# A nanobody against an XRE family regulator

The target is an XRE family transcriptional regulator from Conexibacter, possibly just one domain of it.

Target sequence: MGTRTLDRRRLDSPHRNPLLERFGLAARRLREERGLTRDAVGVASGLSPVYIGNIERGEVNPTLLTQTRLATGLGIPLDALVAAAFGDDERDR

Starting nanobody, numbered sequentially along the chain: QVQLQESGGGLVQAGGSLRLSCAASGNTFSTQPMGWYRQAPGKEREFVAAIWSNGITVYADSVKGRFTISRDNAKNTVYLQMNSLKPEDTAVYYCASINGLYWGQGTQVTVSS

Every structure and binding effect described here is a computational prediction rather than a measurement.

## CDR1 and CDR3 beside target R34 and G75

The first variant, P33L/N99G, is compared with the starting nanobody, our initial reference. Binder P33, in CDR1, rests against the target's loop residue G75, while N99, in CDR3, only grazes target R34, G75 and I76. The predicted verdict is an equivalent binder, so the reference stays. L33 keeps the G75 contact, and the backbone of G99 hydrogen-bonds to R34. Elsewhere, binder I56 reaches target A44, and binder L101 meets target E33 and R34. These extra contacts bring no net gain, and the effects of the two swaps cannot be separated.

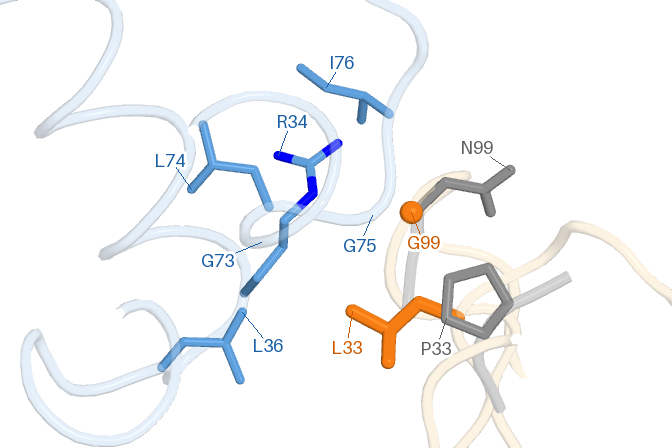
P33L/N99G near target R34 and G75, with old side chains in gray, new ones in orange and target residues in blue. The close-ups each come from a single predicted structure, whose polar contacts are dashed; a bond that most other predictions lack is treated as absent in the text.

Next comes I98Q, in CDR3. Binder I98 lies against R34, in a target helix, and hydrogen-bonds to it through its own backbone. The prediction is a much worse binder, with no reliable placement on the target. Arginine has a hydrocarbon stem beneath its charged tip, and a polar glutamine may be a poor partner for that stem.

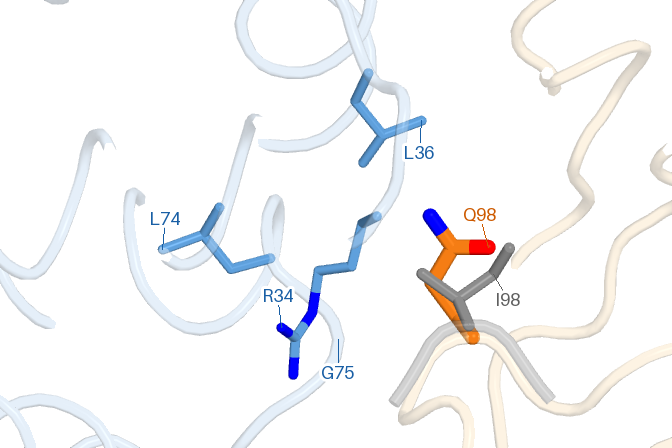
I98Q laid onto the reference pose, with target R34, L36, L74 and G75.

P33H puts an imidazole ring where the binder's proline meets target G75. This variant is predicted to bind far less avidly than the reference. Its position on the target is uncertain. Glycine offers little but backbone, and a rigid, polar ring may fit awkwardly against it.

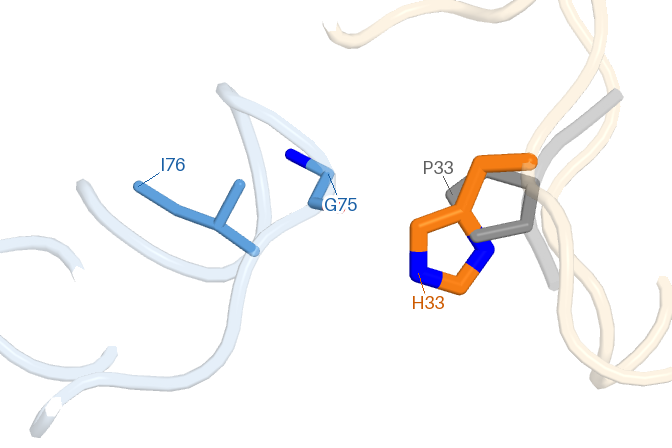
P33H beside target G75 and I76.

I98T keeps the branched shape of the isoleucine that touches target R34, but shortens it and adds a hydroxyl. The computed verdict is a severely impaired binder. No dependable complex emerges. Together with the glutamine result, this suggests that binder position 98 needs a nonpolar side chain.

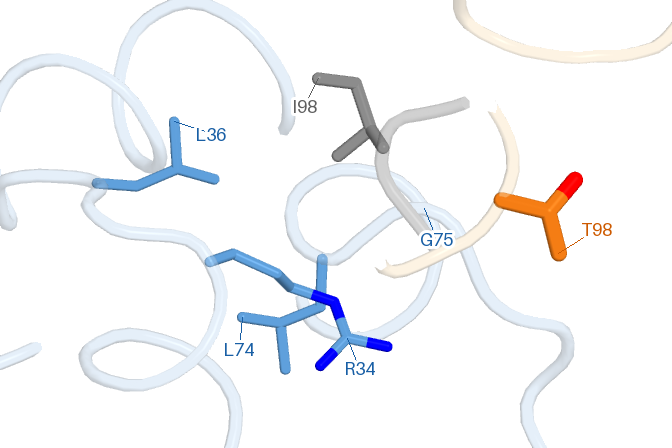
I98T placed on the reference pose, near target R34, L36, L74 and G75.

## CDR2 at target V43, and the neighbouring loops

V58I adds one carbon to a CDR2 valine that sits against target A40 and V43, on one face of a helix. The expected result is a worse binder. The model cannot place it with confidence. Since the chemistry hardly changes, size is the likely problem: valine may already fill the space available.

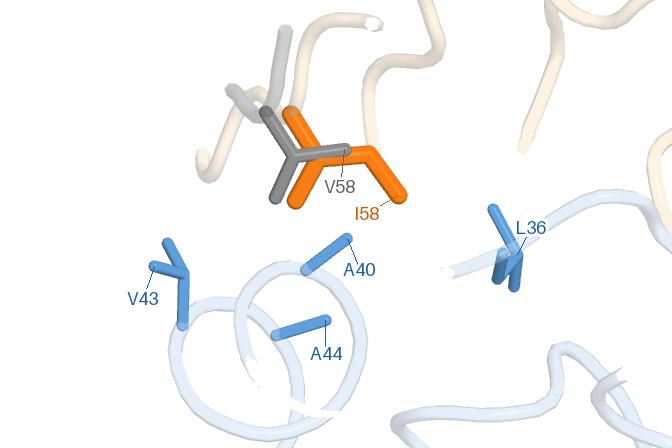
V58I with target L36, A40, V43 and A44.

I56L/N99H changes two binder loops. I56, in CDR2, contacts target V43, and N99 brushes target R34, G75 and I76. The variant is predicted to bind less avidly than the reference. Its binding geometry is unresolved, and either the reshaped side chain at 56 or the ring at 99 could be responsible.

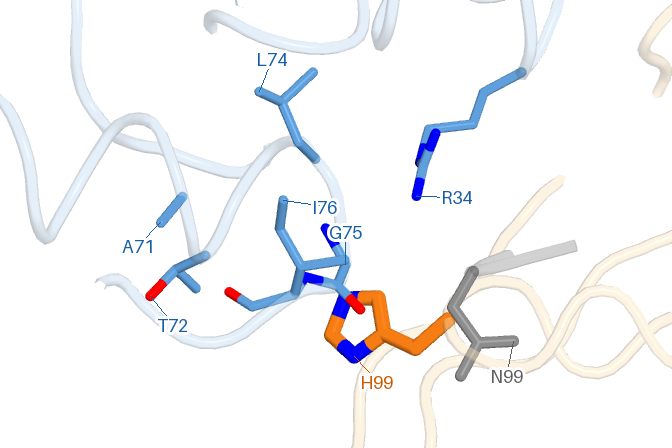
The N99H swap laid onto the reference pose, near target R34, G75 and I76.

P33E replaces the binder proline beside target G75 with an acid. The predicted verdict is a heavily impaired binder, for which no trustworthy pose is found. A carboxylate pressed against this loop would probably give up water without gaining a charged partner.

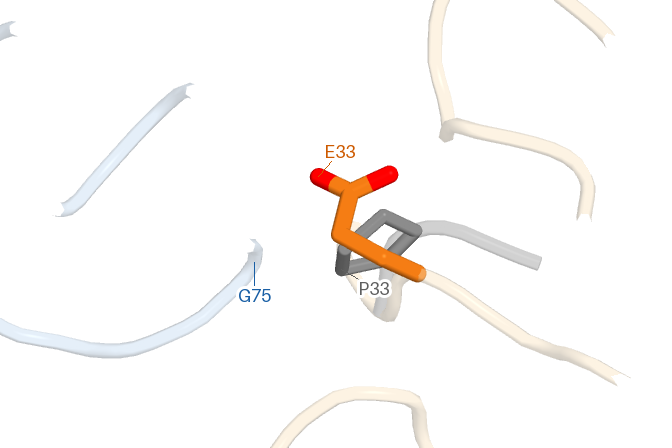
P33E next to target G75.

Now take I56L alone, which moves the branch point of the side chain touching target V43. The prediction is a far worse binder, again without a settled position. Leucine and isoleucine are equal in size and similarly hydrophobic, so shape probably matters here. The loss is larger than with I56L/N99H, a difference the contacts do not explain.

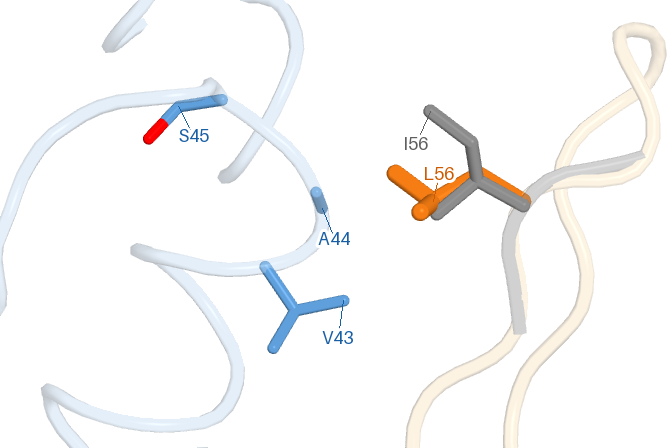
I56L set on the reference pose, with target V43, A44 and S45.

## Around target T72, G73 and G75

W52Q/N99Y removes one aromatic ring and introduces another. Binder W52, in CDR2, lies against target A44 and G73 and hydrogen-bonds to the backbone of target T72, while N99 makes its glancing contacts around R34 and G75. This variant is expected to bind far less avidly than the reference. It has no convincing docked arrangement. Losing the broad indole is a plausible cause, but the pair alone cannot establish that.

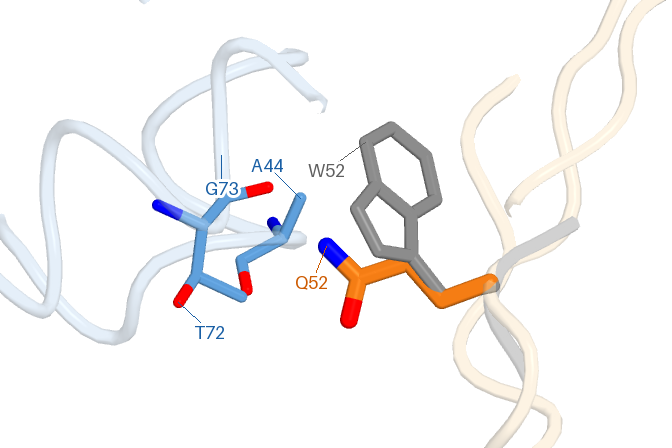
The W52Q swap laid onto the reference pose, with target A44, T72 and G73.

N99Y by itself tests the binder asparagine that skims target R34, G75 and I76. The computed verdict is an impaired binder, and its placement is uncertain. A residue with little contact can still have little room, and tyrosine may crowd the target loop. The loss is smaller than for W52Q/N99Y, which suggests that W52Q adds damage of its own.

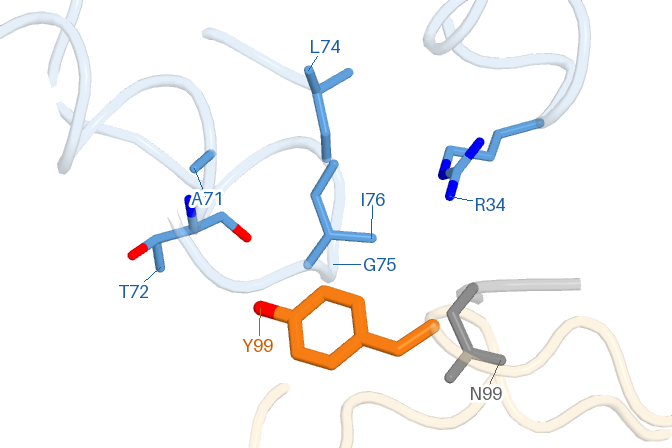
N99Y placed on the reference pose, near target R34, T72, G75 and I76.

W52F keeps an aromatic ring at the binder position facing target A44, T72 and G73. The forecast is a much worse binder. No reliable complex is obtained. Phenylalanine is smaller than tryptophan and lacks its ring NH, the likely donor to the T72 backbone, so aromatic character alone seems insufficient.

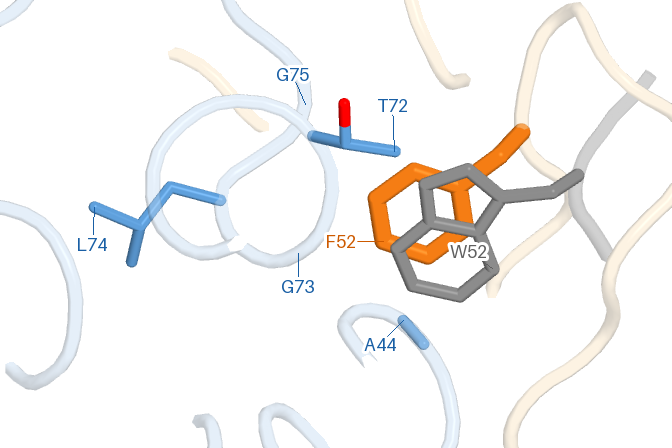
W52F with target A44 and the stretch from T72 to G75.

W52L offers an aliphatic side chain in place of the indole that covers target A44 and G73 and bonds to T72. It is predicted to bind far less avidly than the reference, and the model finds no clear place for it. Alanine and glycine leave a shallow surface that suits a wide, flat ring. Leucine supplies neither that shape nor a side-chain hydrogen bond.

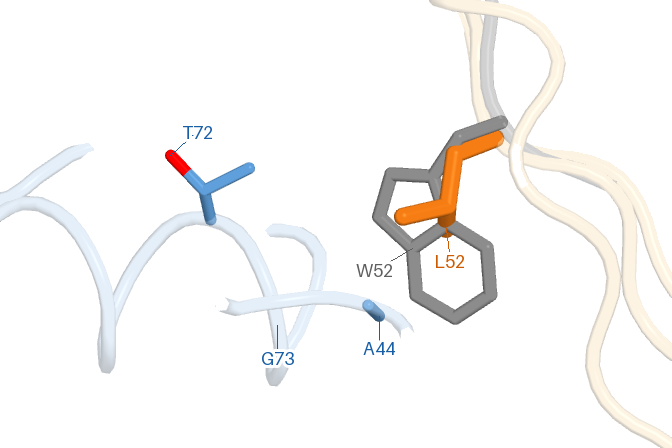
W52L laid onto the reference pose, with target A44, T72 and G73.

P33I exchanges the binder proline at target G75 for a side chain that branches close to the backbone. The predicted verdict is a greatly impaired binder, with an unresolved pose. Leucine was tolerated here alongside N99G, so bulk alone is not a sufficient explanation. The branch position may matter, or N99G may have helped accommodate the leucine.

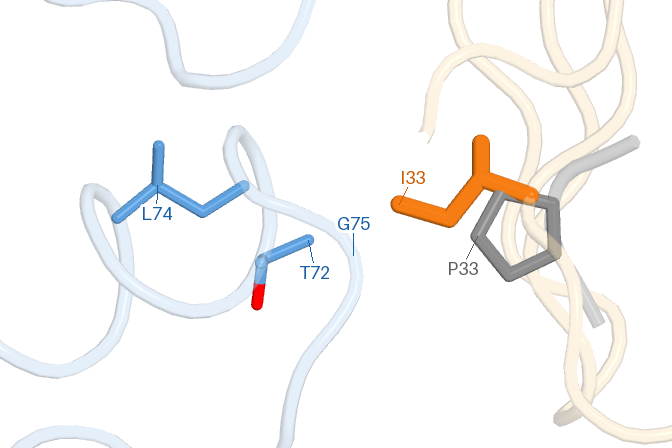
P33I near target T72, L74 and G75.

## The CDR2 rim and the CDR3 contacts

T57S removes a methyl group from a CDR2 residue that only just reaches target V43. The prediction is a better binder, and it becomes the reference. S57 touches V43 just as lightly, so the contacts do not account for the gain. Serine might let the neighbouring binder residues I56 and V58 settle more comfortably.

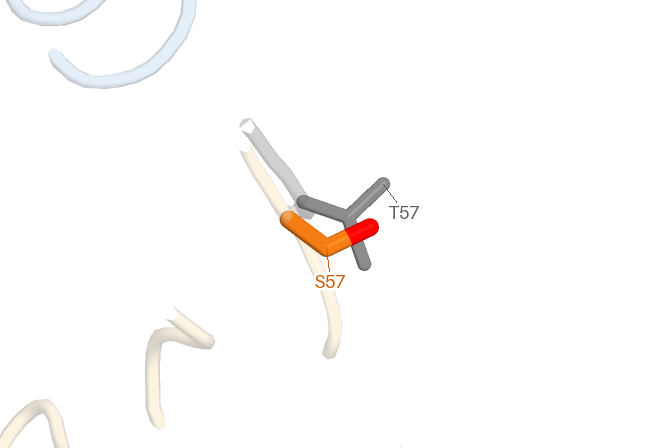
T57S, with no target residue close enough to be drawn.

I98L is made on the T57S reference, where binder I98 leans on target R34. This variant is expected to bind far more avidly than the reference, and it is carried forward. L98 lies against target G75 and makes a backbone hydrogen bond to R34. Binder N99 gains a backbone-to-backbone hydrogen bond with G75, and binder L101 settles against target E33 and R34. Leucine stays nonpolar, unlike glutamine and threonine, and its more distant branch point probably lets the whole of CDR3 seat better.

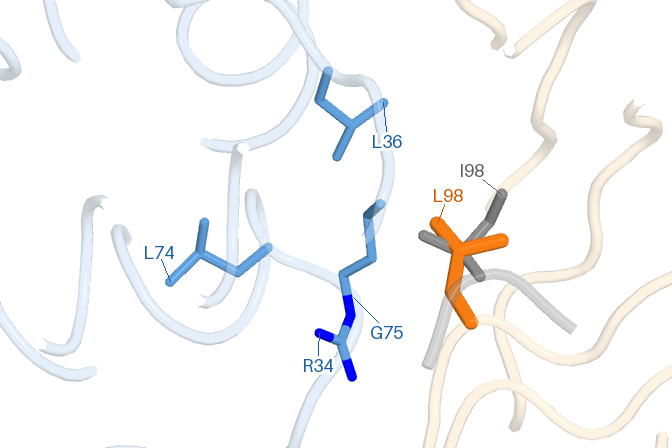
I98L among target R34, L36, L74 and G75.

P33A/S53P takes a proline out of CDR1 and puts one into CDR2. Binder P33 rests on target G75, whereas S53 has no persistent target contact. The computed verdict is an improved binder, so both swaps join the reference. A33 now only grazes G75, and P53 still makes no lasting contact. Alanine may ease a tight spot, or proline may stiffen the loop next to W52, but neither swap can be credited separately.

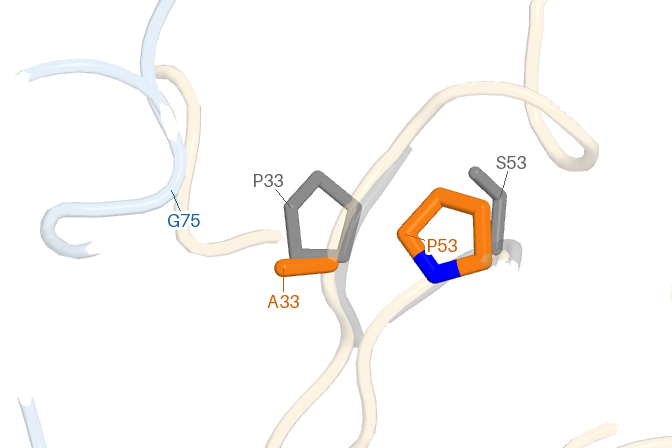
P33A/S53P, with target G75.

W52Q is now tested singly on this reference, in which the binder tryptophan covers target A44, T72 and G73 and hydrogen-bonds to the T72 backbone. The expected outcome is a much worse binder, with no credible pose. Glutamine can donate a hydrogen bond but has no broad ring. Read alongside phenylalanine and leucine, it suggests that the site needs the indole's combination of area, shape and donor.

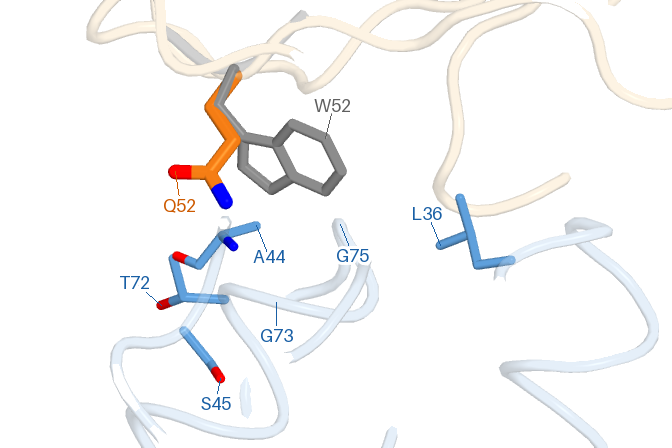
W52Q laid onto the reference pose, near target A44, T72, G73 and G75.

L101R puts a positive charge on the CDR3 residue that lies against target E33 and R34. The variant is predicted to bind less avidly than the reference, which is retained. R101 holds no consistent contact with the target. Although a salt bridge to E33 looks possible on paper, R34 carries a like charge next door, and leucine probably does better by covering the hydrocarbon portions of both.

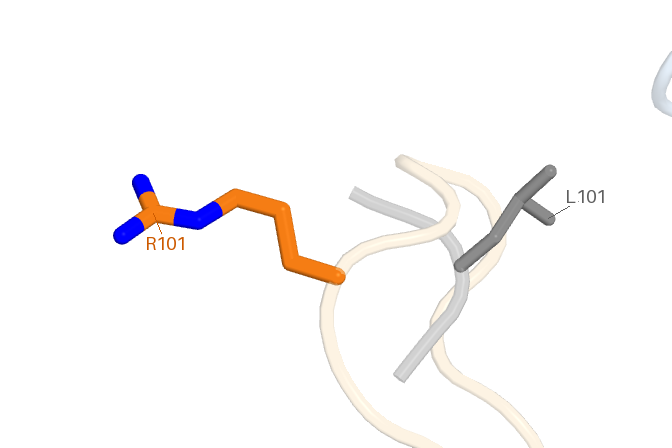
L101R, with the old binder laid onto the new pose and no target residue near enough to be drawn.

## The interface as a whole

The best design carries P33A/S53P/T57S/I98L. It has a confidently modelled interface and is predicted to bind far better than the starting nanobody.

Final sequence: QVQLQESGGGLVQAGGSLRLSCAASGNTFSTQAMGWYRQAPGKEREFVAAIWPNGISVYADSVKGRFTISRDNAKNTVYLQMNSLKPEDTAVYYCASLNGLYWGQGTQVTVSS

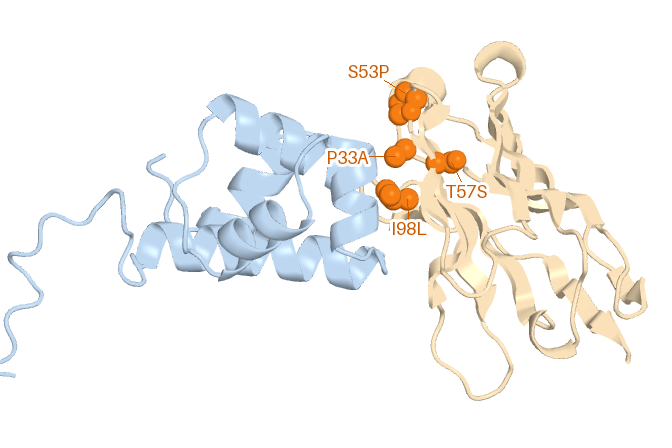
The final complex, with the target in pale blue, the binder in pale orange and the side chains that differ from the start as orange spheres.

The predictions favor closely fitted, mostly nonpolar side chains, supported by hydrogen bonds that involve backbone. In CDR2, that means tryptophan at 52 over target A44, T72 and G73, isoleucine at 56 against target V43, and valine at 58 against target A40 and V43. In CDR3, they favor leucine at 98 and 101 around target E33, R34 and G75, with asparagine at 99 bonding to G75 through its backbone. The framework contributes Y37, which contacts target R34 and hydrogen-bonds to its backbone, and F47, which meets target G35 and L36, though neither was varied.

At the binder's margins, the predictions favor serine at 57 and the pairing of alanine at 33 with proline at 53. They argue against polar residues at 98, tyrosine at 99, arginine at 101, histidine, glutamate or isoleucine at 33, and every replacement tried for W52. Even the conservative swaps I56L and V58I are disfavored, so this target appears to select for side-chain shape as well as hydrophobicity.